Q: The target is an archaeal thioredoxin domain-containing protein, with this sequence: MAIDIGDAAPDYELKNANASVGDIRMTLEESRGENGLIVVFECNHCPYVIANISRMDAMAEESNSAGIGFVGINSNDPLVYPDDSYENMEKRAQAMPYPYLHDSTQDVAHAYGAKRTPEFFLFDSELTLVYKGRMDDSPRNPTLVQTNELRDAVEAMLNGKKPSVSQTESIGCSVKWKA

The starting minibinder is: MDEALVRLMEEAVNEPGRTAYEAFMIVFTYAFAKGLDLNPAFDMVDIVDEAESNEEAMRRLREYVREVRRRHQ

Computed backbone of the complex, before any changes:
């Protein structure tokens, strides 16, 4: 069941592919910061993810500095795309500044209503959803960004305000579901 | 657009027995490794993602690549 703005973050306990950041398994509570949490559904080889790596890494660092946790979740079925195997998650995670969690049953993706990679969910300090959708309006090319919906939502949240845009269509590849 | 990339795209979509996902990944991997324009790879993955079957995806990819070749010439 998908969540909407104002809903509580669905719980999880997932294996973490990042040996350097976070614990071997991480729960929702272990993922959050004092001021909130960003959850991004992503994958290993989607060009929409790859083109956004620098921007996602920067967002993660900025968010953590502001007391907002940041975690990535890979829900893709590796039988559909072998490049999304847990082993390949571990390889990609070597360069990531945030935990990279494996939603092998896809229960978390279903609970969040995630449909695309990358797709972002921003939760406030009470783990209530305040923004979901894309990071910005130009996932193919960072030099063409005109709007920064996720960053604007984070700024609004940290100032005790509702974001002016609380939801956008995510731009990316579809999550690869099990048959 | 780089002629080598266009040739790779043609080879990727016309090789017998190759799936649409494999064709896309070949083009993406090359373009990314070489620091080339990724827009062709984005267009291809959108086709693969939207298609309801590998047969439909491959048909659309071949049409797309023929258009790319036409514009490159």
């Amino acid at each position: 069941m998908a969540i909407d703005i104002g809903d509580a973050a669905p719980d999880y306990e997932l294996k973490n592919a990042n040996a350097s950041v976070g614990d071997i398994r991480m729960t929702l509570e272990e993922s959050r910061g004092e001021n909130g949490l960003i959850v991004v559904f992503e994958c290993n080889h989607c060009p929409y993810v790859i083109a956004n790596i620098s921007r996602m890494d920067a967002m993660a660092e900025e968010s953590n500095s502001a007391g907002i946790g940041f975690v990535g979740i890979n829900s893709n079925d590796p039988l559909v795309y072998p490049d999304d195997s847990y082993e390949n998650m571990e390889k990609r995670a070597q360069a990531m500044p945030y935990p990279y969690l494996h939603d092998s049953t896809q229960d978390v993706a279903h609970a969040y209503g995630a449909k695309r990679t990358p797709e972002f969910f921003l939760f406030d300090s009470e783990l209530t959803l305040v923004y979901k959708g894309r990071m910005d309006d130009s996932p193919r090319n960072p030099t063409l960004v005109q709007t920064n919906e996720l960053r604007d939502a984070v700024e609004a949240m940290l100032n005790g305000k509702k974001p002016s845009v609380s939801q956008t269509e995510s731009i990316g590849c579809s999550v690869k579901w099990k048959a | 657009m780089d002629e080598a990339l266009v040739r790779l795209m043609e080879e990727a979509v016309n090789e017998p027995g190759r799936t649409a996902y494999e064709a896309f990944m070949i083009v993406f991997t090359y373009a990314f490794a070489k620091g080339l324009d990724l827009n062709p790879a984005f267009d291809m993955v959108d086709i693969v993602d939207e298609a309801e079957s590998n047969e439909e995806a491959m048909r659309r990819l071949r049409e797309y690549v023929r258009e790319v070749r036409r514009r490159h010439q």

A: All structures and outcomes here come from prediction, and no affinity has been measured.

Q: What happens with Tyr21 to Phe and Phe28 to Asp, in the binder's second helix?

A: This variant is predicted to bind far more weakly, with no reliable pose. Tyr21 originally rests on target Tyr81, and Phe28 on target Pro47 and Ile50. Burying a charge there could be costly, though neither mutation is tested alone.

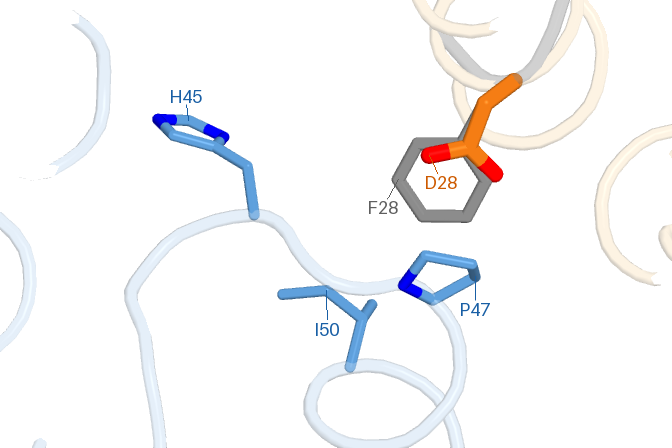
Phe28 to Asp, overlaid on the earlier pose by target His45, Pro47 and Ile50, with the old side chain gray, the new orange and the target blue. Each close-up shows one of several predicted models, with close polar atoms joined by dashes; some don't hold up in repeat predictions, and the text doesn't count them.

Q: And Tyr21 to Arg, with Asp46 to Asn in the third helix?

A: The modelled interaction gets stronger, making this the running best. Arg21 keeps the contact with target Tyr81 and adds a salt bridge to target Asp83. Asn46 still hydrogen-bonds to target Tyr48 but gives up the bridge to target Arg140. The new charge pair may outweigh the lost one.

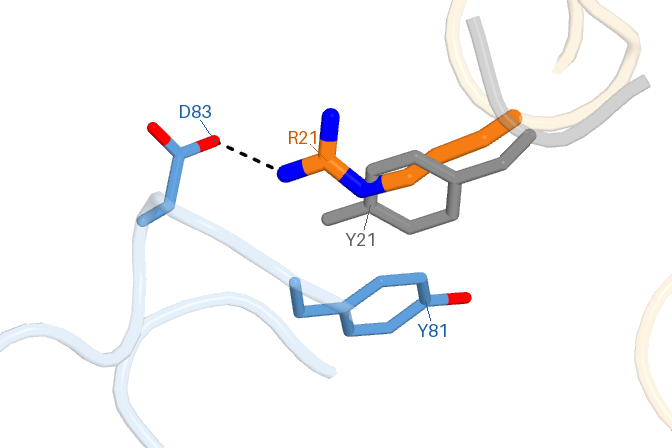
Tyr21 to Arg, beside target Tyr81 and Asp83.

Q: What about Phe28 to Ile and Phe42 to Trp?

A: Predicted binding is much weaker, and the pose is uncertain. In the running best, third-helix Phe42 lies against target Pro47, Tyr48, Ala51 and Arg140. Both replacements are hydrophobic, so shape may matter.

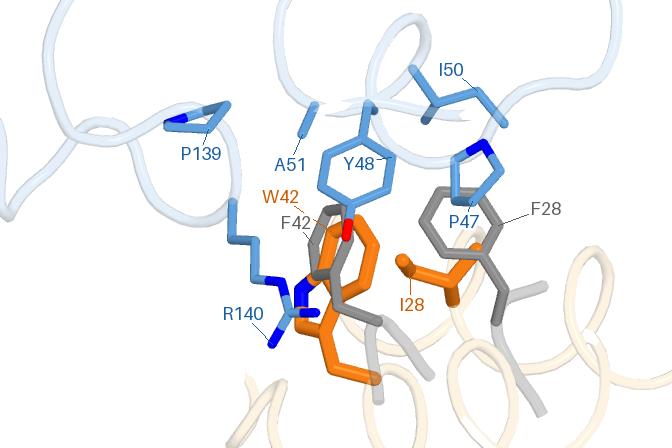
Phe42 to Trp and Phe28 to Ile, near target Pro47, Tyr48 and Ile50.

Q: Phe42 to Thr and Asn46 to Leu?

A: The pair is predicted to destabilize the complex greatly, leaving no dependable pose. Threonine is probably too small to replace the ring, and leucine cannot make Asn46's side-chain hydrogen bond to target Tyr48.

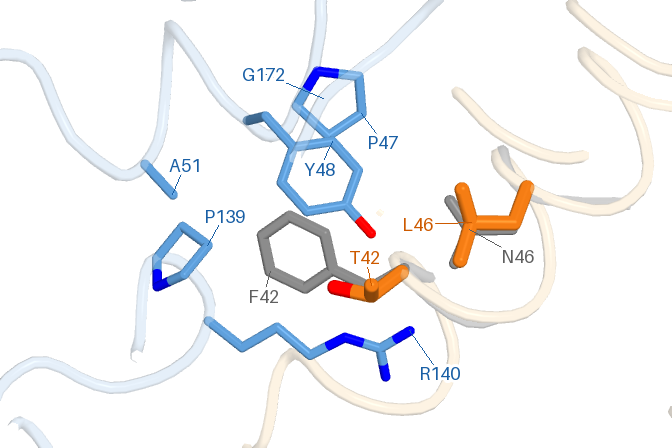
Phe42 to Thr and Asn46 to Leu, overlaid on the earlier pose by target Tyr48 and Arg140.

Q: How does Phe24 to Tyr fare, in the second helix?

A: It is predicted to bind more tightly and becomes the running best. Either ring sits on target Pro47, while binder Met25 now reaches Pro47 and binder Phe32 reaches target Ala51. The hydroxyl has no evident partner, so the gain may reflect a snugger fit nearby.

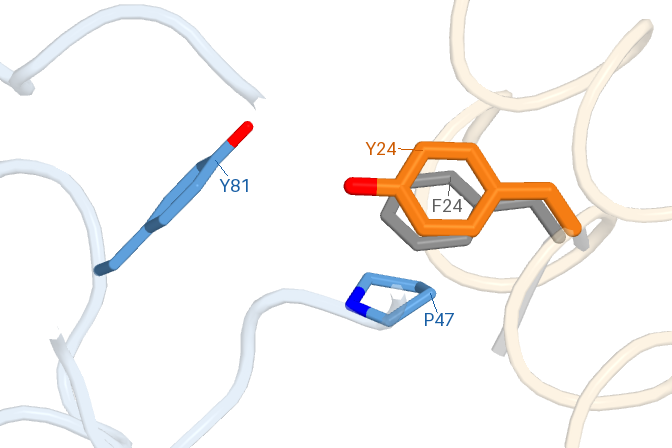
Phe24 to Tyr, with target Pro47 and Tyr81.

Q: Met25 to Trp, Phe32 to Leu and Asn39 to Phe?

A: The modelled interaction gets far weaker. Trp25 spreads from target Pro47 onto His45 and Ile50, but Leu32 only grazes target Ile50, where phenylalanine covered Ile50 and Ala51. Phe39 trades a hydrogen bond to target Arg140 for packing, and binder Phe28 loses Ala51. The added bulk apparently cannot offset these losses.

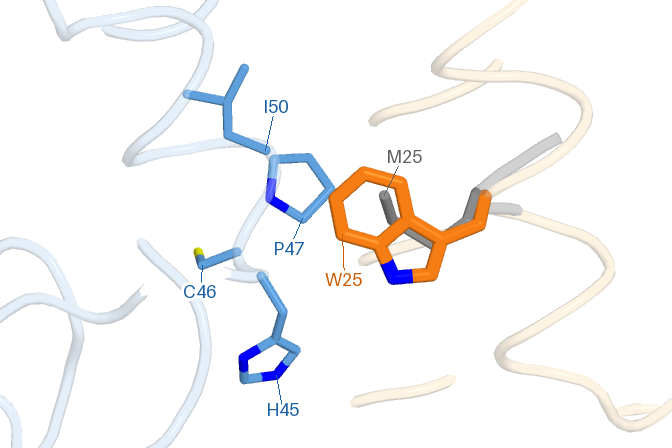
Met25 to Trp, near target His45, Pro47 and Ile50.

Q: What of Ala12 to Leu, Met25 to Lys and Asn46 to Asp?

A: Weaker binding is predicted. First-helix position 12 stays off the interface, and Asp46 regains the bridge to target Arg140. Lys25 leaves target Pro47 for Tyr81 and Asp83, while binder Arg21 loses its Asp83 bridge, suggesting the two positive side chains compete.

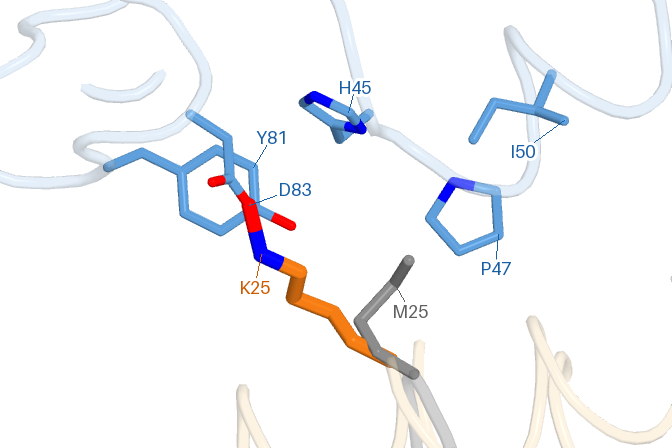
Met25 to Lys, with target Pro47, Tyr81 and Asp83.

Q: Phe32 to Ser, Leu38 to Met and Phe42 to Tyr?

A: These are predicted to destabilize the complex severely. Ser32 loses target Ile50 and Ala51, Met38 loses leucine's light touch on target Ala51 and Arg140, and binder Tyr42 and Phe28 both miss Ala51. Uncovering this nonpolar patch is a plausible cause.

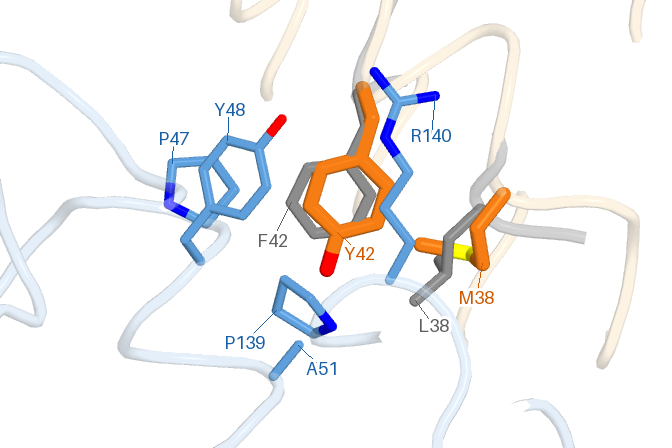
Phe42 to Tyr and Leu38 to Met, around target Tyr48, Ala51 and Arg140.

Q: Arg21 to His and Asn46 to Phe?

A: The variant is expected to bind far more weakly. His21 lies against target His45 and Tyr81 without bridging to Asp83, and Phe46 forfeits the bond to target Tyr48 for no stable contact. Binder Phe28 and Phe42 also slip off target Ala51.

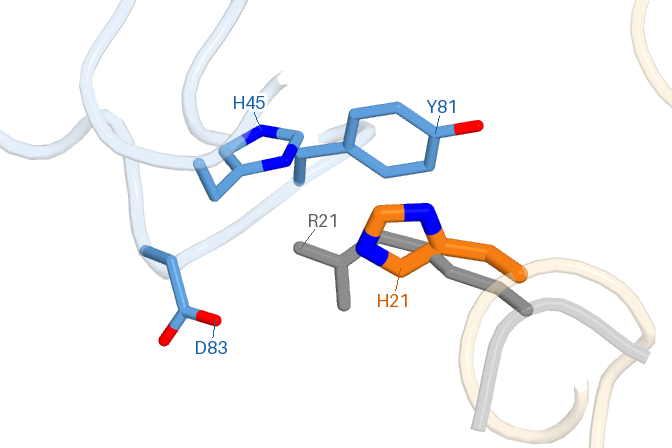
Arg21 to His, near target His45, Tyr81 and Asp83.

Q: Arg21 to Ser, Asn39 to Asp and Phe42 to Gln?

A: The modelled interaction weakens sharply, and no trustworthy pose emerges. Asp39 could in principle pair with target Arg140, as asparagine does, but serine lacks arginine's reach and glutamine puts a polar group on a largely nonpolar surface.

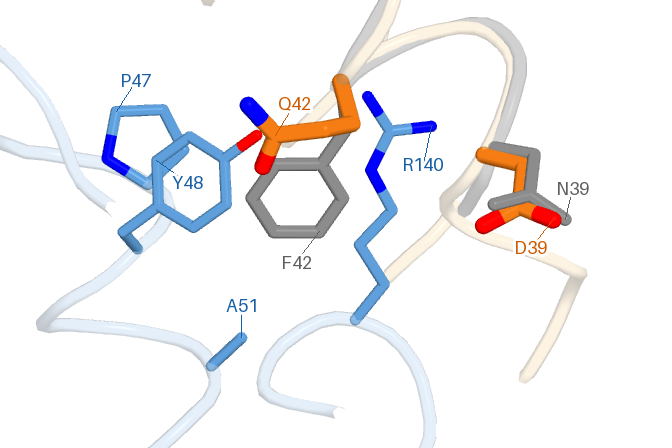
Phe42 to Gln and Asn39 to Asp, overlaid on the earlier pose by target Tyr48 and Arg140.

Q: Arg21 to Ile and Leu38 to Gln?

A: This one is predicted to bind more weakly. Ile21 keeps target Tyr81 but cannot pair with Asp83. Gln38 brushes only target Arg140, and binder Phe28, Phe32 and Phe42 all lose target Ala51, hinting at looser packing.

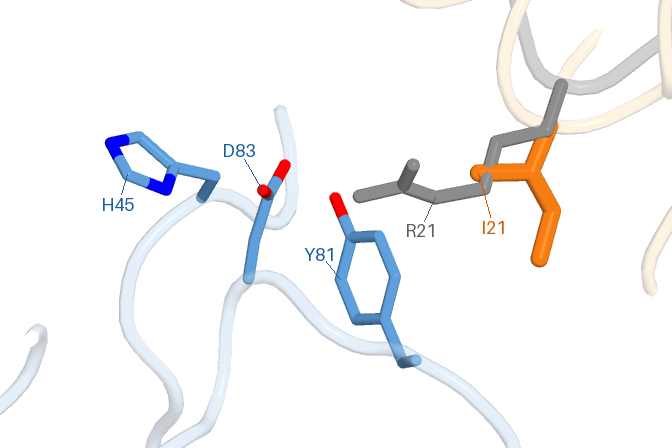
Arg21 to Ile, beside target Tyr81 and Asp83.

Q: And Phe28 to Met alone?

A: It is predicted to destabilize the complex greatly. Methionine still meets target Pro47 and Ile50, but both it and binder Phe32 miss target Ala51. A flexible chain seems a poor substitute for the broad, rigid ring.

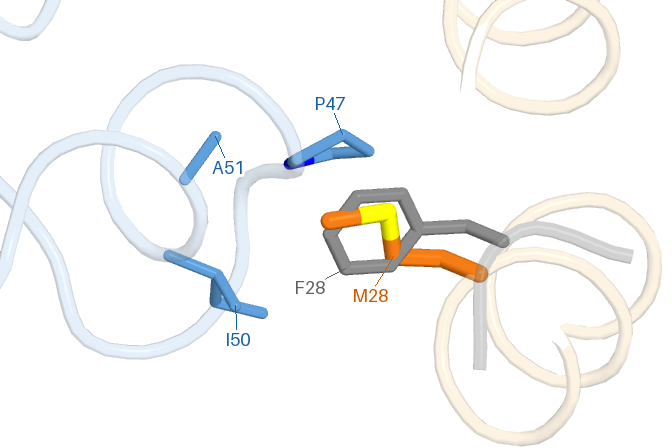
Phe28 to Met, against target Pro47, Ile50 and Ala51.

Q: Tyr24 to Trp, Phe42 to Tyr and Asp43 to Glu?

A: Much weaker binding is predicted, with the pose unresolved. Each side chain grows, which might crowd the packing around target Pro47 or disturb binder Asp43's salt bridge to target Arg140.

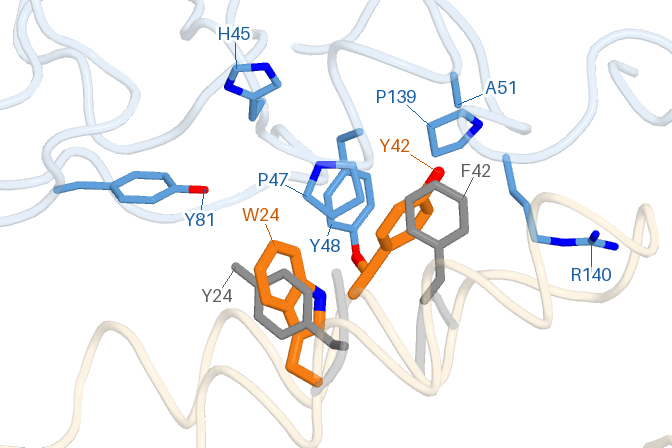
Phe42 to Tyr and Tyr24 to Trp, around target Pro47, Tyr48 and Tyr81.

Q: Arg21 to His, Leu38 to Phe and Phe42 to Tyr?

A: The modelled interaction gets far weaker. His21 replaces the salt bridge to target Asp83 with a hydrogen bond, and Phe38 remains peripheral. Tyr42 hydrogen-bonds to the backbone of target Pro47, but it and binder Phe32 lose target Ala51. The new bond may not repay the lost packing.

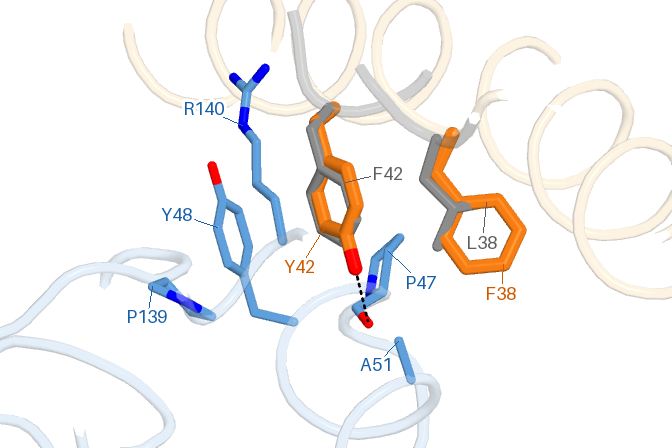
Phe42 to Tyr and Leu38 to Phe, near target Pro47, Ala51 and Arg140.

Q: Arg21 to Phe, Tyr24 to Ala and Asn46 to Asp?

A: Predicted binding is about unchanged, so the running best stays. Phe21 lies on target His45 and Tyr81 without the Asp83 bridge, and Ala24 lets go of target Pro47. Asp46's restored bridge to target Arg140 may compensate.

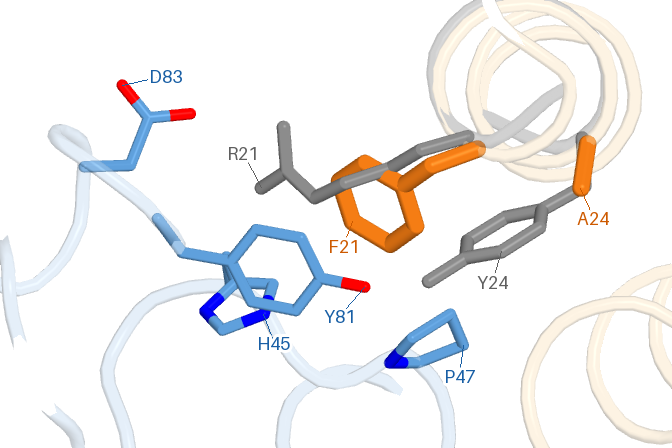
Arg21 to Phe and Tyr24 to Ala, with target His45, Pro47 and Tyr81.

Q: Pro40 to Gly, Asn46 to Asp and Asn54 to Glu?

A: Together they are predicted to stabilize the complex, giving a new running best. Asp46 keeps the hydrogen bond to target Tyr48, packs against it and bridges to target Arg140, which also bonds to binder Asn39's backbone. Positions 40 and 54, in the third and fourth helices, have no lasting target contact before or after, but indirect effects cannot be excluded.

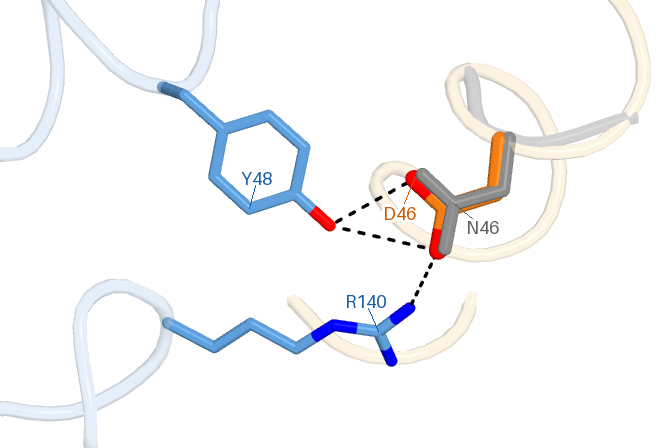
Asn46 to Asp, with target Tyr48 and Arg140.

Q: Which design is best overall?

A: That last variant, predicted to bind far more tightly than the start. It carries Tyr21 to Arg, Phe24 to Tyr, Pro40 to Gly and Asn54 to Glu, with position 46 back at Asp: MDEALVRLMEEAVNEPGRTAREAYMIVFTYAFAKGLDLNGAFDMVDIVDEAESEEEAMRRLREYVREVRRRHQ

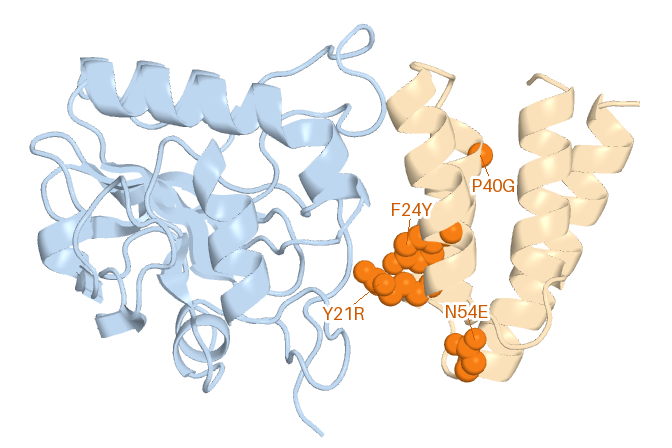
The final complex, target pale blue and binder pale orange, with side chains that differ from the start as orange spheres.

Q: What does this target want from a binder?

A: The predictions favor phenylalanines at binder positions 28, 32 and 42, covering target Pro47, Tyr48, Ile50 and Ala51. The evidence is clearest at 28, since 32 and 42 change only alongside other mutations. Tyr24 and Met25 add cover on Pro47, though a variant with Ala24 holds level.

Around that core, the favored binder has Arg21 facing target Tyr81 and Asp83, and Asn39, Asp43 and Asp46 around target Arg140, with Asn also workable at 46. Binder Asp49, never varied, bridges to target Arg116 and Lys176 and hydrogen-bonds to Ser174.

The predictions argue against replacing the core phenylalanines, even with similar residues, and against uncovering target Ala51. More tentatively, they disfavor a hydrophobic side chain at binder position 46 and a lysine at 25 that competes with Arg21.